Antibody variants against the methyltransferase subunit TRM112

An exposed loop glutamate on the multifunctional methyltransferase subunit TRM112 from Basidiomycota sat where the two chains of a designed antibody Fv met, in contact with both the heavy chain (HC) and the light chain (LC). All structures and outcomes described here came from computational prediction, and none was confirmed by experiment.

Target sequence: MVRLITHNMLACHVKNCTKDNFPLVFSEVELVERPAPINPDFIKRFLPKLDWKALVDTARSLGDTSLPDTMPENWTDEEIQALHHVLFELHVEEGIMTCRGCGHAYPVANGIPNMLLAEHEVGR

Starting design: VH: QVQLVQSGAEVKKPGASVKVSCKASGYTFTGFVIHWVRQAPGQGLEWMGRIHPGNGYTKYAPRLQDRVTMTRDTSTSTVYMELSSLRSEDTAVYYCARLDFETDNIYWGQGTTVTVSS VL: DVVMTQSPLSLPVTLGQPASISCKSSQSFDSSYGQAHLHWFQQRPGQSPRRLIYKASNRASGVPDRFSGSGSGTDFTLKISRVEAEDVGVYYCMQSLKRPVTFGQGTRLEIK

Co-folded model of the target and the binder:
């Protein structure tokens, strides 16, 4: 269940990878849509934490074009529903997320991103 | 220097299996996908599948999924492609490749010729 | 499967003249960070393929600037502004967004 709200917080964490390490780019994707209950108050509080460009570009790459290029200032109910759908109802079940900077490929299998790195030289 | 070095040419009879190796060096083996692509004589490139060496997870081309198996050995930084129930139309050069779709880093193995003849 | 259709399949060209190769996909590609998941490969005679263009328009390192890629949606083009003798070979487009990864059937470039 990689949702785009989660994806929007993920960056490459290979040692010394600091340029173009966000967002990770999907390829070989199996996308599943699952309904989720809407919480407009949570969505509005979460807005400052989102990278809007990364969210819109990623959603469009997955086939969802409902979000505007710039974040709305005055949100309609329709716009809140579109954002809810993109953040919570699009699930990447299978695929690969690739770092644009270093090329490191993070697999997604059974909806779970594997963010673990090779044991050598990681985490010190 | 990133390198992918494949095992040598094979001659097989119909119904046999072949296992081609691809040894990687010069990079973190478990961080990058390895693809297998074959090319029959005079024909175009055919994607066979890929393996992610970090978790061993594979995806295969639907035409081949019943006959192809890809594995890896992280201790030797080597991936393997095994194709079973060989037919004459499986005669091809088999390539492993690291294809970084988001960067300009592309590395192909030298190719392994597999000939299937009676 | 996403079908990638190249044209022409055979492209005889006079040295120094331009060449253009088309690749059409059976499905539209949306941008990812403004770029499509469409790549171009060159295979010189007797050699492994090499990437020329990644994400529709980005030249790979070491590729001469006479090569360029363009396009979006379903229609993509590889151009060679002035064909040289070393450009002989087969050119493939490839998409990487949808599983399985698929190649075009190839365009054989020859000097006439």
């Amino acid at each position: 269940m990689v949702r785009l709200i989660t994806h929007n917080m993920l960056a490459c964490h290979v040692k010394n990878c600091t340029k173009d390490n966000f967002p990770l780019v999907f390829s070989e994707v199996e996308l599943v849509e699952r309904p989720a209950p809407i919480n407009p108050d949570f969505i509005k509080r979460f807005l400052p934490k989102l990278d809007w460009k990364a969210l819109v570009d990623t959603a469009r790459s997955l086939g969802d074009t409902s979000l505007p290029d710039t974040m709305p200032e005055n949100w309609t109910d329709e716009e809140i529903q579109a954002l809810h759908h993109v953040l919570f109802e699009l699930h990447v079940e299978e695929g690969i997320m690739t770092c644009r900077g270093c090329g490191h490929a993070y697999p997604v299998a059974n909806g779970i991103p594997n963010m673990l790195l090779a044991e050598h030289e990681v985490g010190r | 220097q990133v390198q992918l070095v494949q095992s040598g040419a094979e001659v097989k009879k119909p119904g046999a299996s072949v296992k081609v190796s691809c040894k990687a060096s010069g990079y973190t083996f478990t961080g990058f996908v390895i693809h297998w692509v074959r090319q029959a004589p005079g024909q175009g490139l055919e994607w066979m599948g890929r393996i992610h060496p970090g978790n061993g997870y594979t995806k295969y081309a639907p035409r081949l999924q019943d006959r192809v198996t890809m594995t890896r050995d992280t201790s030797t930084s080597t991936v393997y492609m095994e194709l079973s129930s060989l037919r004459s139309e499986d005669t091809a050069v088999y390539y492993c490749a690291r294809l970084d779709f988001e960067t300009d880093n592309i590395y192909w193995g030298q190719g392994t010729t597999v000939t299937v003849s009676s | 499967d996403v079908v990638m259709t190249q044209s022409p399949l055979s492209l005889p060209v006079t040295l120094g003249q331009p060449a253009s190769i088309s690749c059409k996909s059976s499905q539209s590609f949306d941008s990812s960070y403004g770029q499509a998941h469409l790549h171009w490969f060159q295979q010189r005679p007797g050699q492994s393929p090499r990437r020329l263009i990644y994400k529709a328009s980005n030249r790979a390192s070491g590729v001469p600037d006479r090569f360029s890629g363009s396009g979006s949606g379903t229609d993509f083009t590889l151009k060679i502004s002035r064909v040289e003798a070393e450009d002989v070979g087969v050119y493939y487009c490839m998409q990487s967004l949808k599983r399985p990864v698929t190649f075009g059937q190839g365009t054989r470039l020859e000097i006439k």

Numbering is sequential along each chain, and antibody residues are marked HC or LC. The glutamate, target Glu28, formed a salt bridge with HC Arg50, lay against LC Val101 and paired its backbone with LC Ser96 and Leu97. Across the site, HC Gly31 and His52 hydrogen bonded to the backbone of target Ala105. Each step was made on the best design so far and compared with it.

The first step changed HC asparagine 55 to histidine in CDR-H2, and the variant was predicted to bind more weakly. The asparagine had rested against target Pro107. With histidine the antibody could not be placed reliably, so a poor fit of the larger ring beside the proline was only an inference.

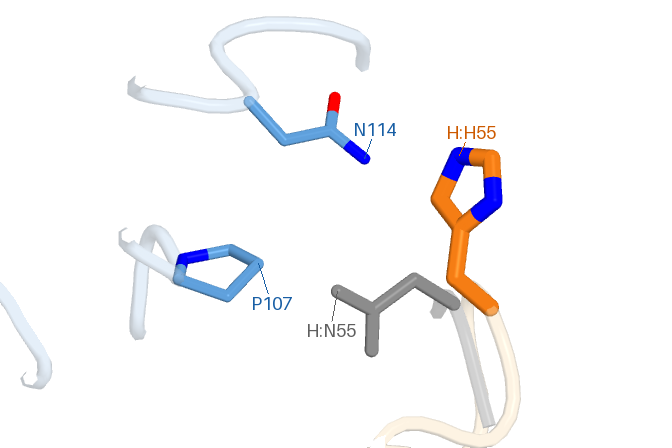
HC asparagine 55 to histidine, laid onto the earlier pose, with the old side chain in gray, the new one in orange and target Pro107 and Asn114 in blue. Here and below, any dashes link polar atoms that lie close in one sampled model; the description keeps to bonds found in a majority of the models.

Changing HC glycine 31 to asparagine in CDR-H1 was expected to reduce affinity. The glycine had bonded main chain to main chain with target Ala105, and the variant gave no trustworthy binding geometry. A side chain may have been hard to accommodate while the loop lay so close to the target strand.

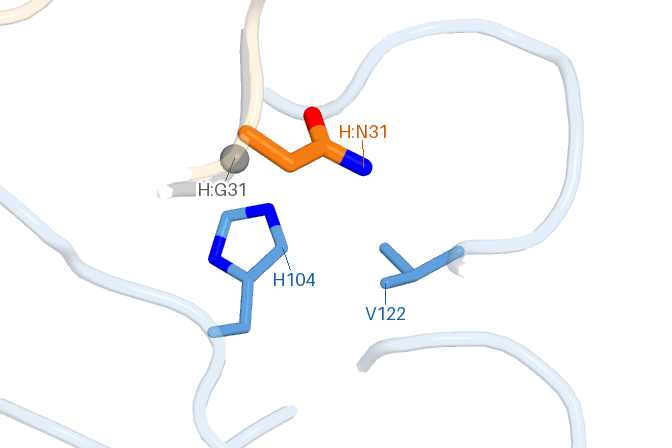
HC glycine 31 to asparagine, with target His104 and Val122.

The next step combined HC lysine 59 to arginine in CDR-H2 with LC leucine 97 to lysine in CDR-L3, and predicted binding was about unchanged. The arginine preserved the salt bridge to target Glu94 and also packed against it. LC Lys97 reached the backbone of target Ser61 but lacked the leucine's main-chain bonds to target Glu28 and Val29. Gains and losses may have cancelled, and neither change was kept.

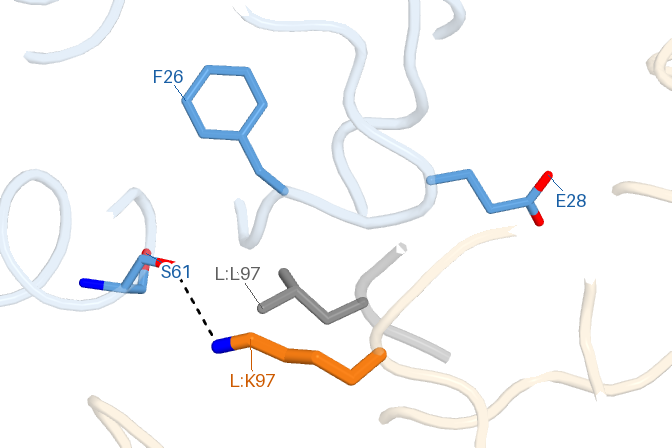
LC leucine 97 to lysine, with target Phe26, Glu28 and Ser61.

LC valine 101 to leucine in CDR-L3 performed on a par with the starting design in silico. The leucine made no lasting contact with the target, while LC Arg99 took up packing against target Glu28, perhaps compensating. The valine stayed.

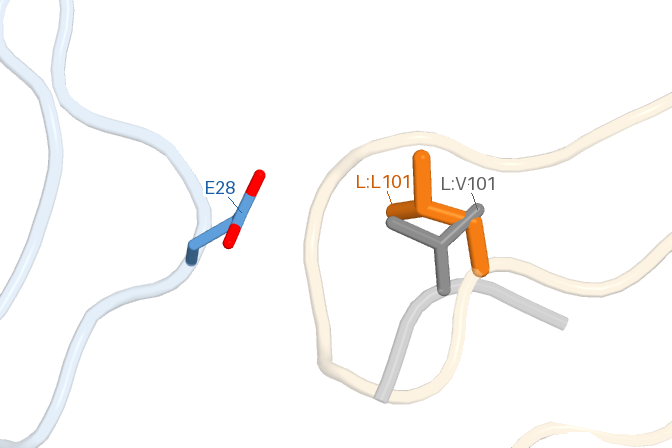
LC valine 101 to leucine, with target Glu28.

LC valine 101 to asparagine also left expected affinity about level. The small polar side chain only grazed target Glu28, and the antibody adopted a different pose, so the comparison reflected more than the loss of the valine's packing. The change was not carried forward.

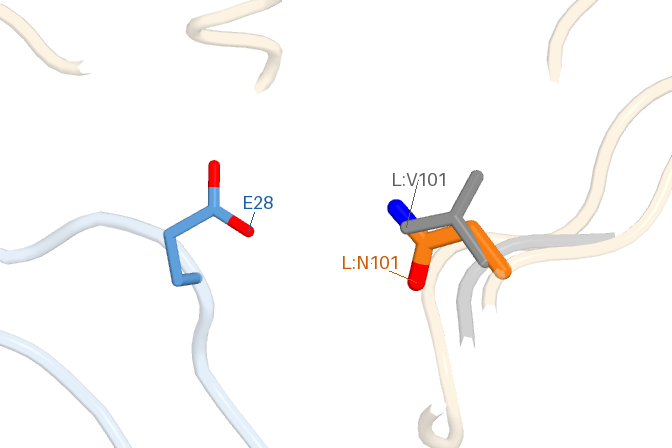
LC valine 101 to asparagine beside target Glu28, with the old binder laid onto the new pose.

With HC histidine 52 changed to isoleucine in CDR-H2, the design underperformed in silico. The histidine had hydrogen bonded to the backbone of target Ala105 while lying against that residue and target Pro107. Isoleucine offered neither a flat ring nor a polar side chain, a plausible reason for the loss, although its pose was too uncertain to interpret.

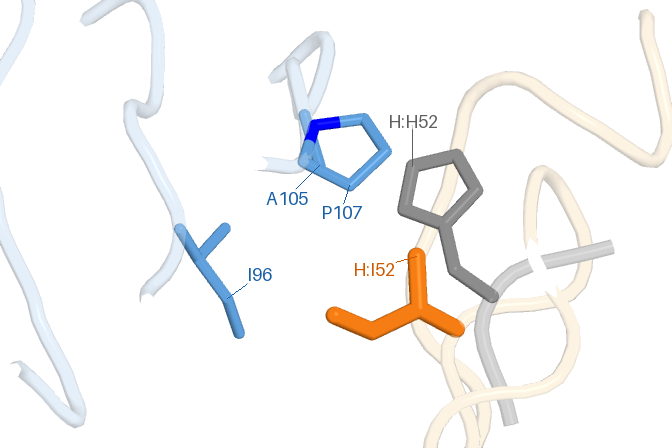
HC histidine 52 to isoleucine, with target Ile96, Ala105 and Pro107.

HC phenylalanine 32 to tyrosine in CDR-H1, together with HC phenylalanine 101 to proline in CDR-H3, was predicted to weaken binding. HC Phe32 had covered target Gly103 and His104, whereas HC Phe101 had no persistent target contact. No dependable pose emerged. The added hydroxyl or a loop reshaped by proline could have been responsible, and this step could not separate them.

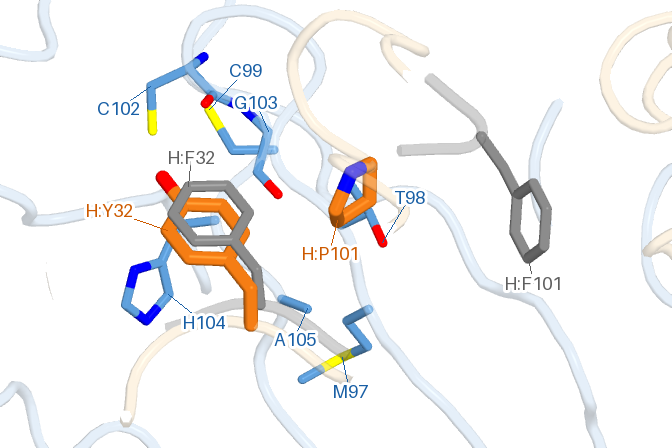
HC phenylalanine 32 to tyrosine and phenylalanine 101 to proline, laid onto the earlier pose, with target Cys102, Gly103 and His104.

Changing LC serine 96 to asparagine in CDR-L3 was expected to enhance affinity, and this became the best design so far. The position kept its backbone bond to target Glu28, and the gains lay elsewhere. LC His37 bonded to the backbone of target Phe26, HC Asp100 settled against target Gly103, and HC Lys59 packed against target Glu94. The asparagine probably acted indirectly, by adjusting how the loops were seated.

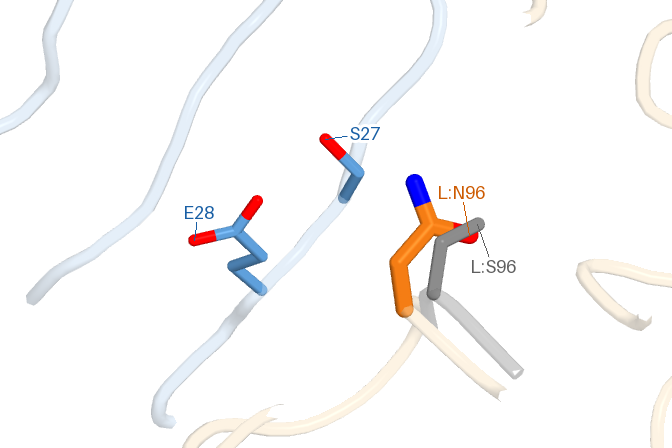
LC serine 96 to asparagine, with target Ser27 and Glu28.

On that background, LC leucine 97 to tyrosine gave a variant predicted to bind more weakly. The tyrosine retained the main-chain bonds to target Glu28 and Val29, and it also packed against target Ser61 and hydrogen bonded to its backbone. These contacts did not explain the decline. The leucine was retained.

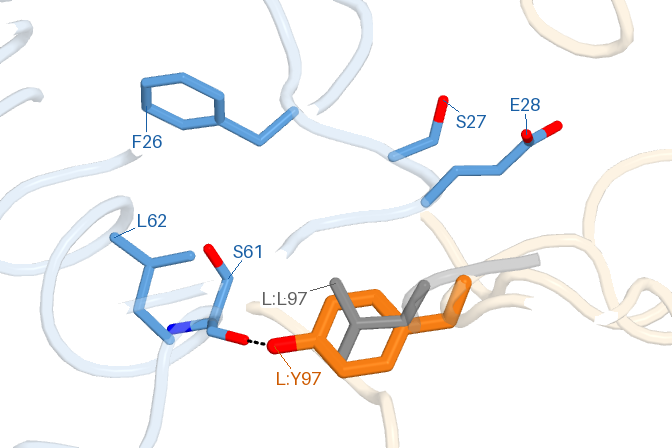
LC leucine 97 to tyrosine, with target Phe26, Glu28, Ser61 and Leu62.

LC arginine 99 to serine, also in CDR-L3, gave a design predicted to bind far more tightly, and it was carried forward. The arginine had formed a salt bridge with target Glu30. Serine gave that up, stayed against target Glu28 and gained a main-chain bond to target Val29, suggesting that a short side chain let the loop extend its backbone pairing. Across the interface, HC Thr30 packed against target His120 and hydrogen bonded to it and to target Glu121. Meanwhile HC Thr28 lost its bond to target His120, and HC Lys59 let go of target Glu94.

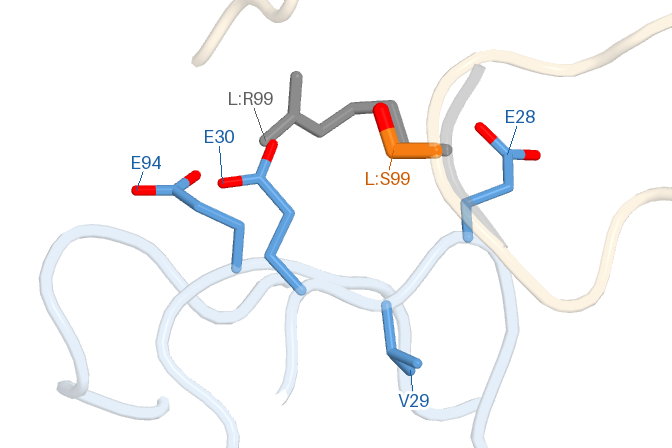
LC arginine 99 to serine, with target Glu28, Val29, Glu30 and Glu94.

A step pairing LC leucine 97 to tryptophan with LC valine 101 to histidine underperformed in silico by a wide margin. The tryptophan lay against target Ser27 and Ser61 but lost the backbone bond to target Val29, while the histidine added a hydrogen bond to target Glu28. HC Thr30 lost its hold on target His120 and Glu121, although HC Thr28 returned to the former and HC Asn55 to target Pro107. Bulk in CDR-L3 may have shifted the antibody, but neither change could be blamed alone.

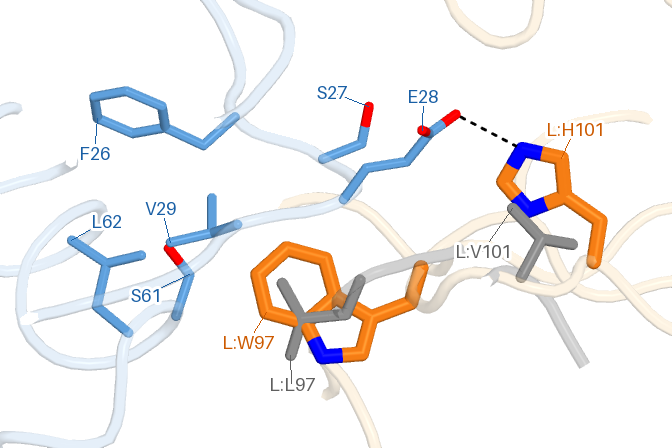
LC leucine 97 to tryptophan and valine 101 to histidine, with target Ser27, Glu28, Val29 and Ser61.

HC aspartate 100 to asparagine in CDR-H3 made no clear difference to predicted affinity. The amide stayed against target Gly103 and added a hydrogen bond to its backbone. HC Thr103 also reached that glycine, but HC Phe32 came away from target His104. The exchange appeared roughly even, and the aspartate remained.

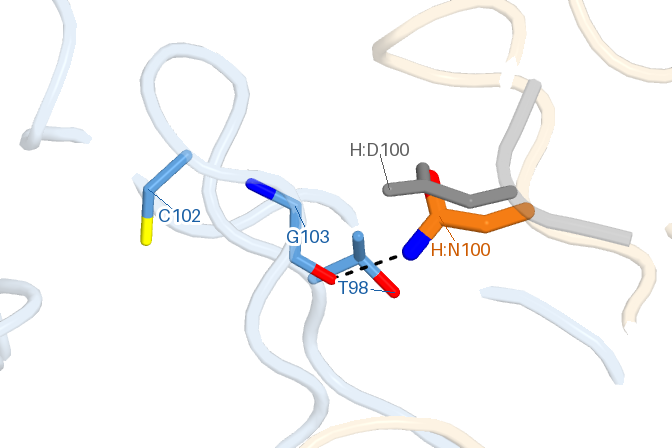
HC aspartate 100 to asparagine, with target Thr98, Cys102 and Gly103.

HC glycine 31 to phenylalanine roughly matched the best design so far in silico. The glycine's backbone had bonded to target Ala105 and Glu121. In a different pose, the phenylalanine instead lay across target Arg100, Gly101 and Gly103. New packing may have offset the lost hydrogen bonds, but the change was not adopted.

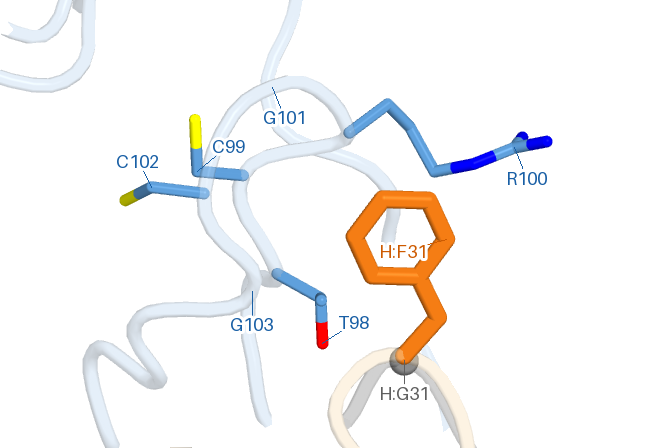
HC glycine 31 to phenylalanine near target Arg100, Gly101 and Gly103, with the old binder laid onto the new pose.

HC phenylalanine 32 to tyrosine, now made alone, was expected to reduce affinity. The ring still covered target Gly103 and His104, and the tyrosine gained a hydrogen bond to the backbone of target Cys102. However, HC Thr30 lost its contacts with target His120 and Glu121. Accommodating the hydroxyl seemed to draw CDR-H1 away from a more valuable interaction, and the phenylalanine stayed.

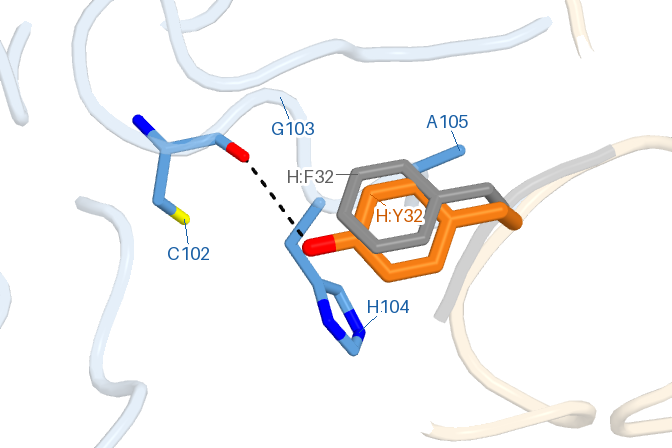
HC phenylalanine 32 to tyrosine, with target Cys102, Gly103, His104 and Ala105.

HC asparagine 55 to serine, combined with LC serine 32 to arginine in CDR-L1, outperformed the best design so far in silico, and both changes were kept. HC Ser55 only brushed target Pro107 and Asn114, as the asparagine had. LC Ser32 had scarcely reached target Val56, Asp57 and Arg60, whereas the long arginine formed a salt bridge with target Asp69, despite approaching the positive charge of target Arg60. HC Thr30 also gained packing against target Ala118, and HC Tyr57 against target Asn114. The salt bridge was an attractive explanation, but neither change was tested alone.

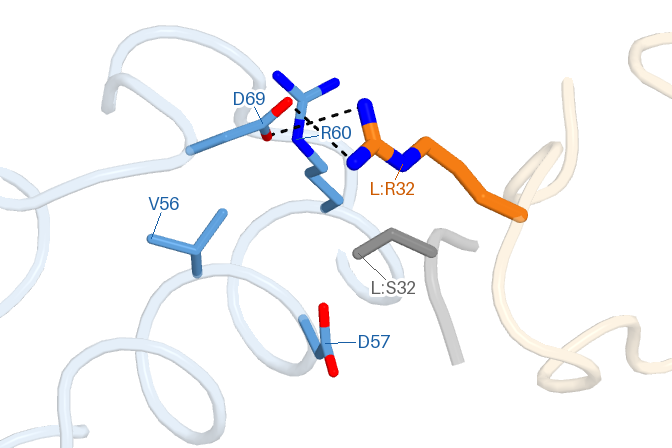
LC serine 32 to arginine, with target Val56, Asp57, Arg60 and Asp69.

With LC valine 101 changed to tyrosine, the antibody was predicted to bind far more weakly. The tyrosine touched target Glu28, as the valine had, and added a hydrogen bond to it, but the pose changed. Since leucine and asparagine had been tolerated on the starting design, the aromatic ring was probably too large for this position.

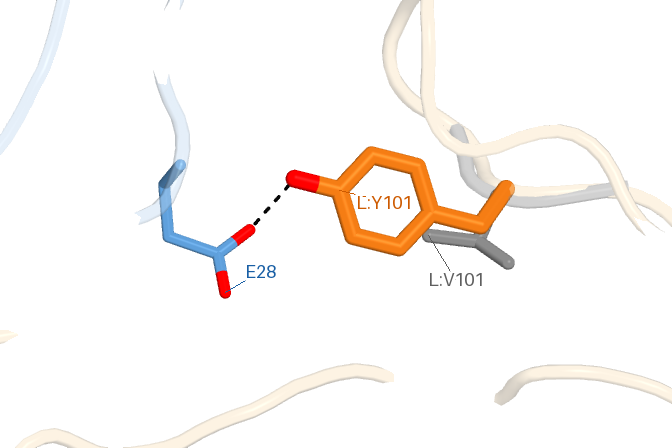
LC valine 101 to tyrosine beside target Glu28, with the old binder laid onto the new pose.

HC glycine 31 to phenylalanine together with HC valine 33 to isoleucine, both in CDR-H1, was expected to reduce affinity sharply. In an altered pose, the phenylalanine again traded the glycine's backbone bonds for packing against target Arg100, Gly101 and Gly103. HC Val33 had sat on target Ile96, but the isoleucine met target Glu28 instead. The earlier neutral result for the phenylalanine cast suspicion on the isoleucine or the combination, although the background had changed in between.

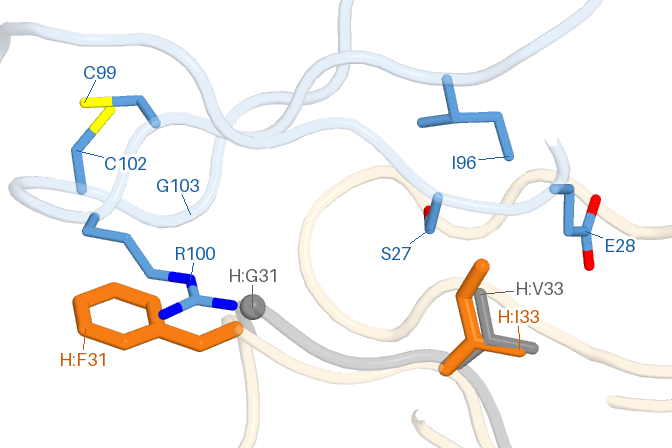
HC glycine 31 to phenylalanine and valine 33 to isoleucine near target Glu28, Ile96, Arg100 and Gly103, with the old binder laid onto the new pose.

The best design overall carried HC asparagine 55 to serine, LC serine 32 to arginine, LC serine 96 to asparagine and LC arginine 99 to serine. It was predicted to bind far more tightly than the starting design, and its interface was modelled with confidence.

Final design: VH: QVQLVQSGAEVKKPGASVKVSCKASGYTFTGFVIHWVRQAPGQGLEWMGRIHPGSGYTKYAPRLQDRVTMTRDTSTSTVYMELSSLRSEDTAVYYCARLDFETDNIYWGQGTTVTVSS VL: DVVMTQSPLSLPVTLGQPASISCKSSQSFDSRYGQAHLHWFQQRPGQSPRRLIYKASNRASGVPDRFSGSGSGTDFTLKISRVEAEDVGVYYCMQNLKSPVTFGQGTRLEIK

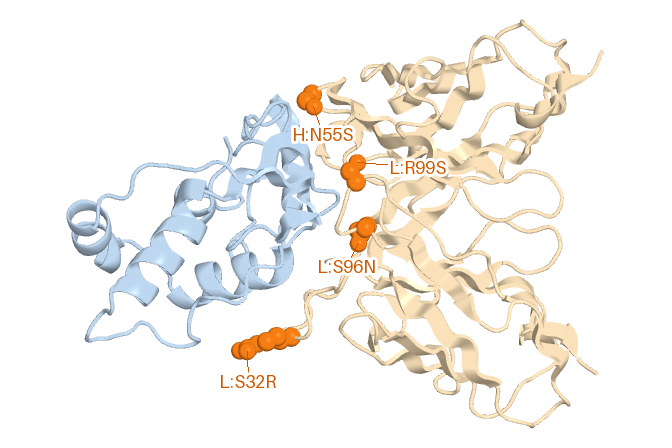
The whole final complex, with the target in pale blue, the binder in pale orange and the side chains that differ from the start as orange spheres.

Taken together, the predictions favored a binder that paired with the target's exposed backbone. At target Glu28 and Val29, this meant a CDR-L3 with LC Asn96, Leu97, a small Ser99 and a compact residue such as Val101, while HC Arg50 supplied the glutamate's countercharge. At target Ala105, it meant the backbone of HC Gly31 and the polar ring of HC His52, flanked by HC Phe32 over target Gly103 and His104 and by HC Val33 on target Ile96. At the edges, the preferred design set the hydroxyl-bearing HC Thr30 against target His120 and Glu121, kept HC position 55 small, and offered long positive side chains to acidic residues, with LC Arg32 at target Asp69 and HC Lys59 at target Glu30.

The predictions argued against aromatic side chains at LC positions 97 and 101, and against HC Asn31, Tyr32, Ile52 and His55. An added side-chain hydrogen bond was not enough on its own, since several variants gained one and still underperformed in silico. The favored designs kept the backbone pairing of both chains intact and added contacts around it.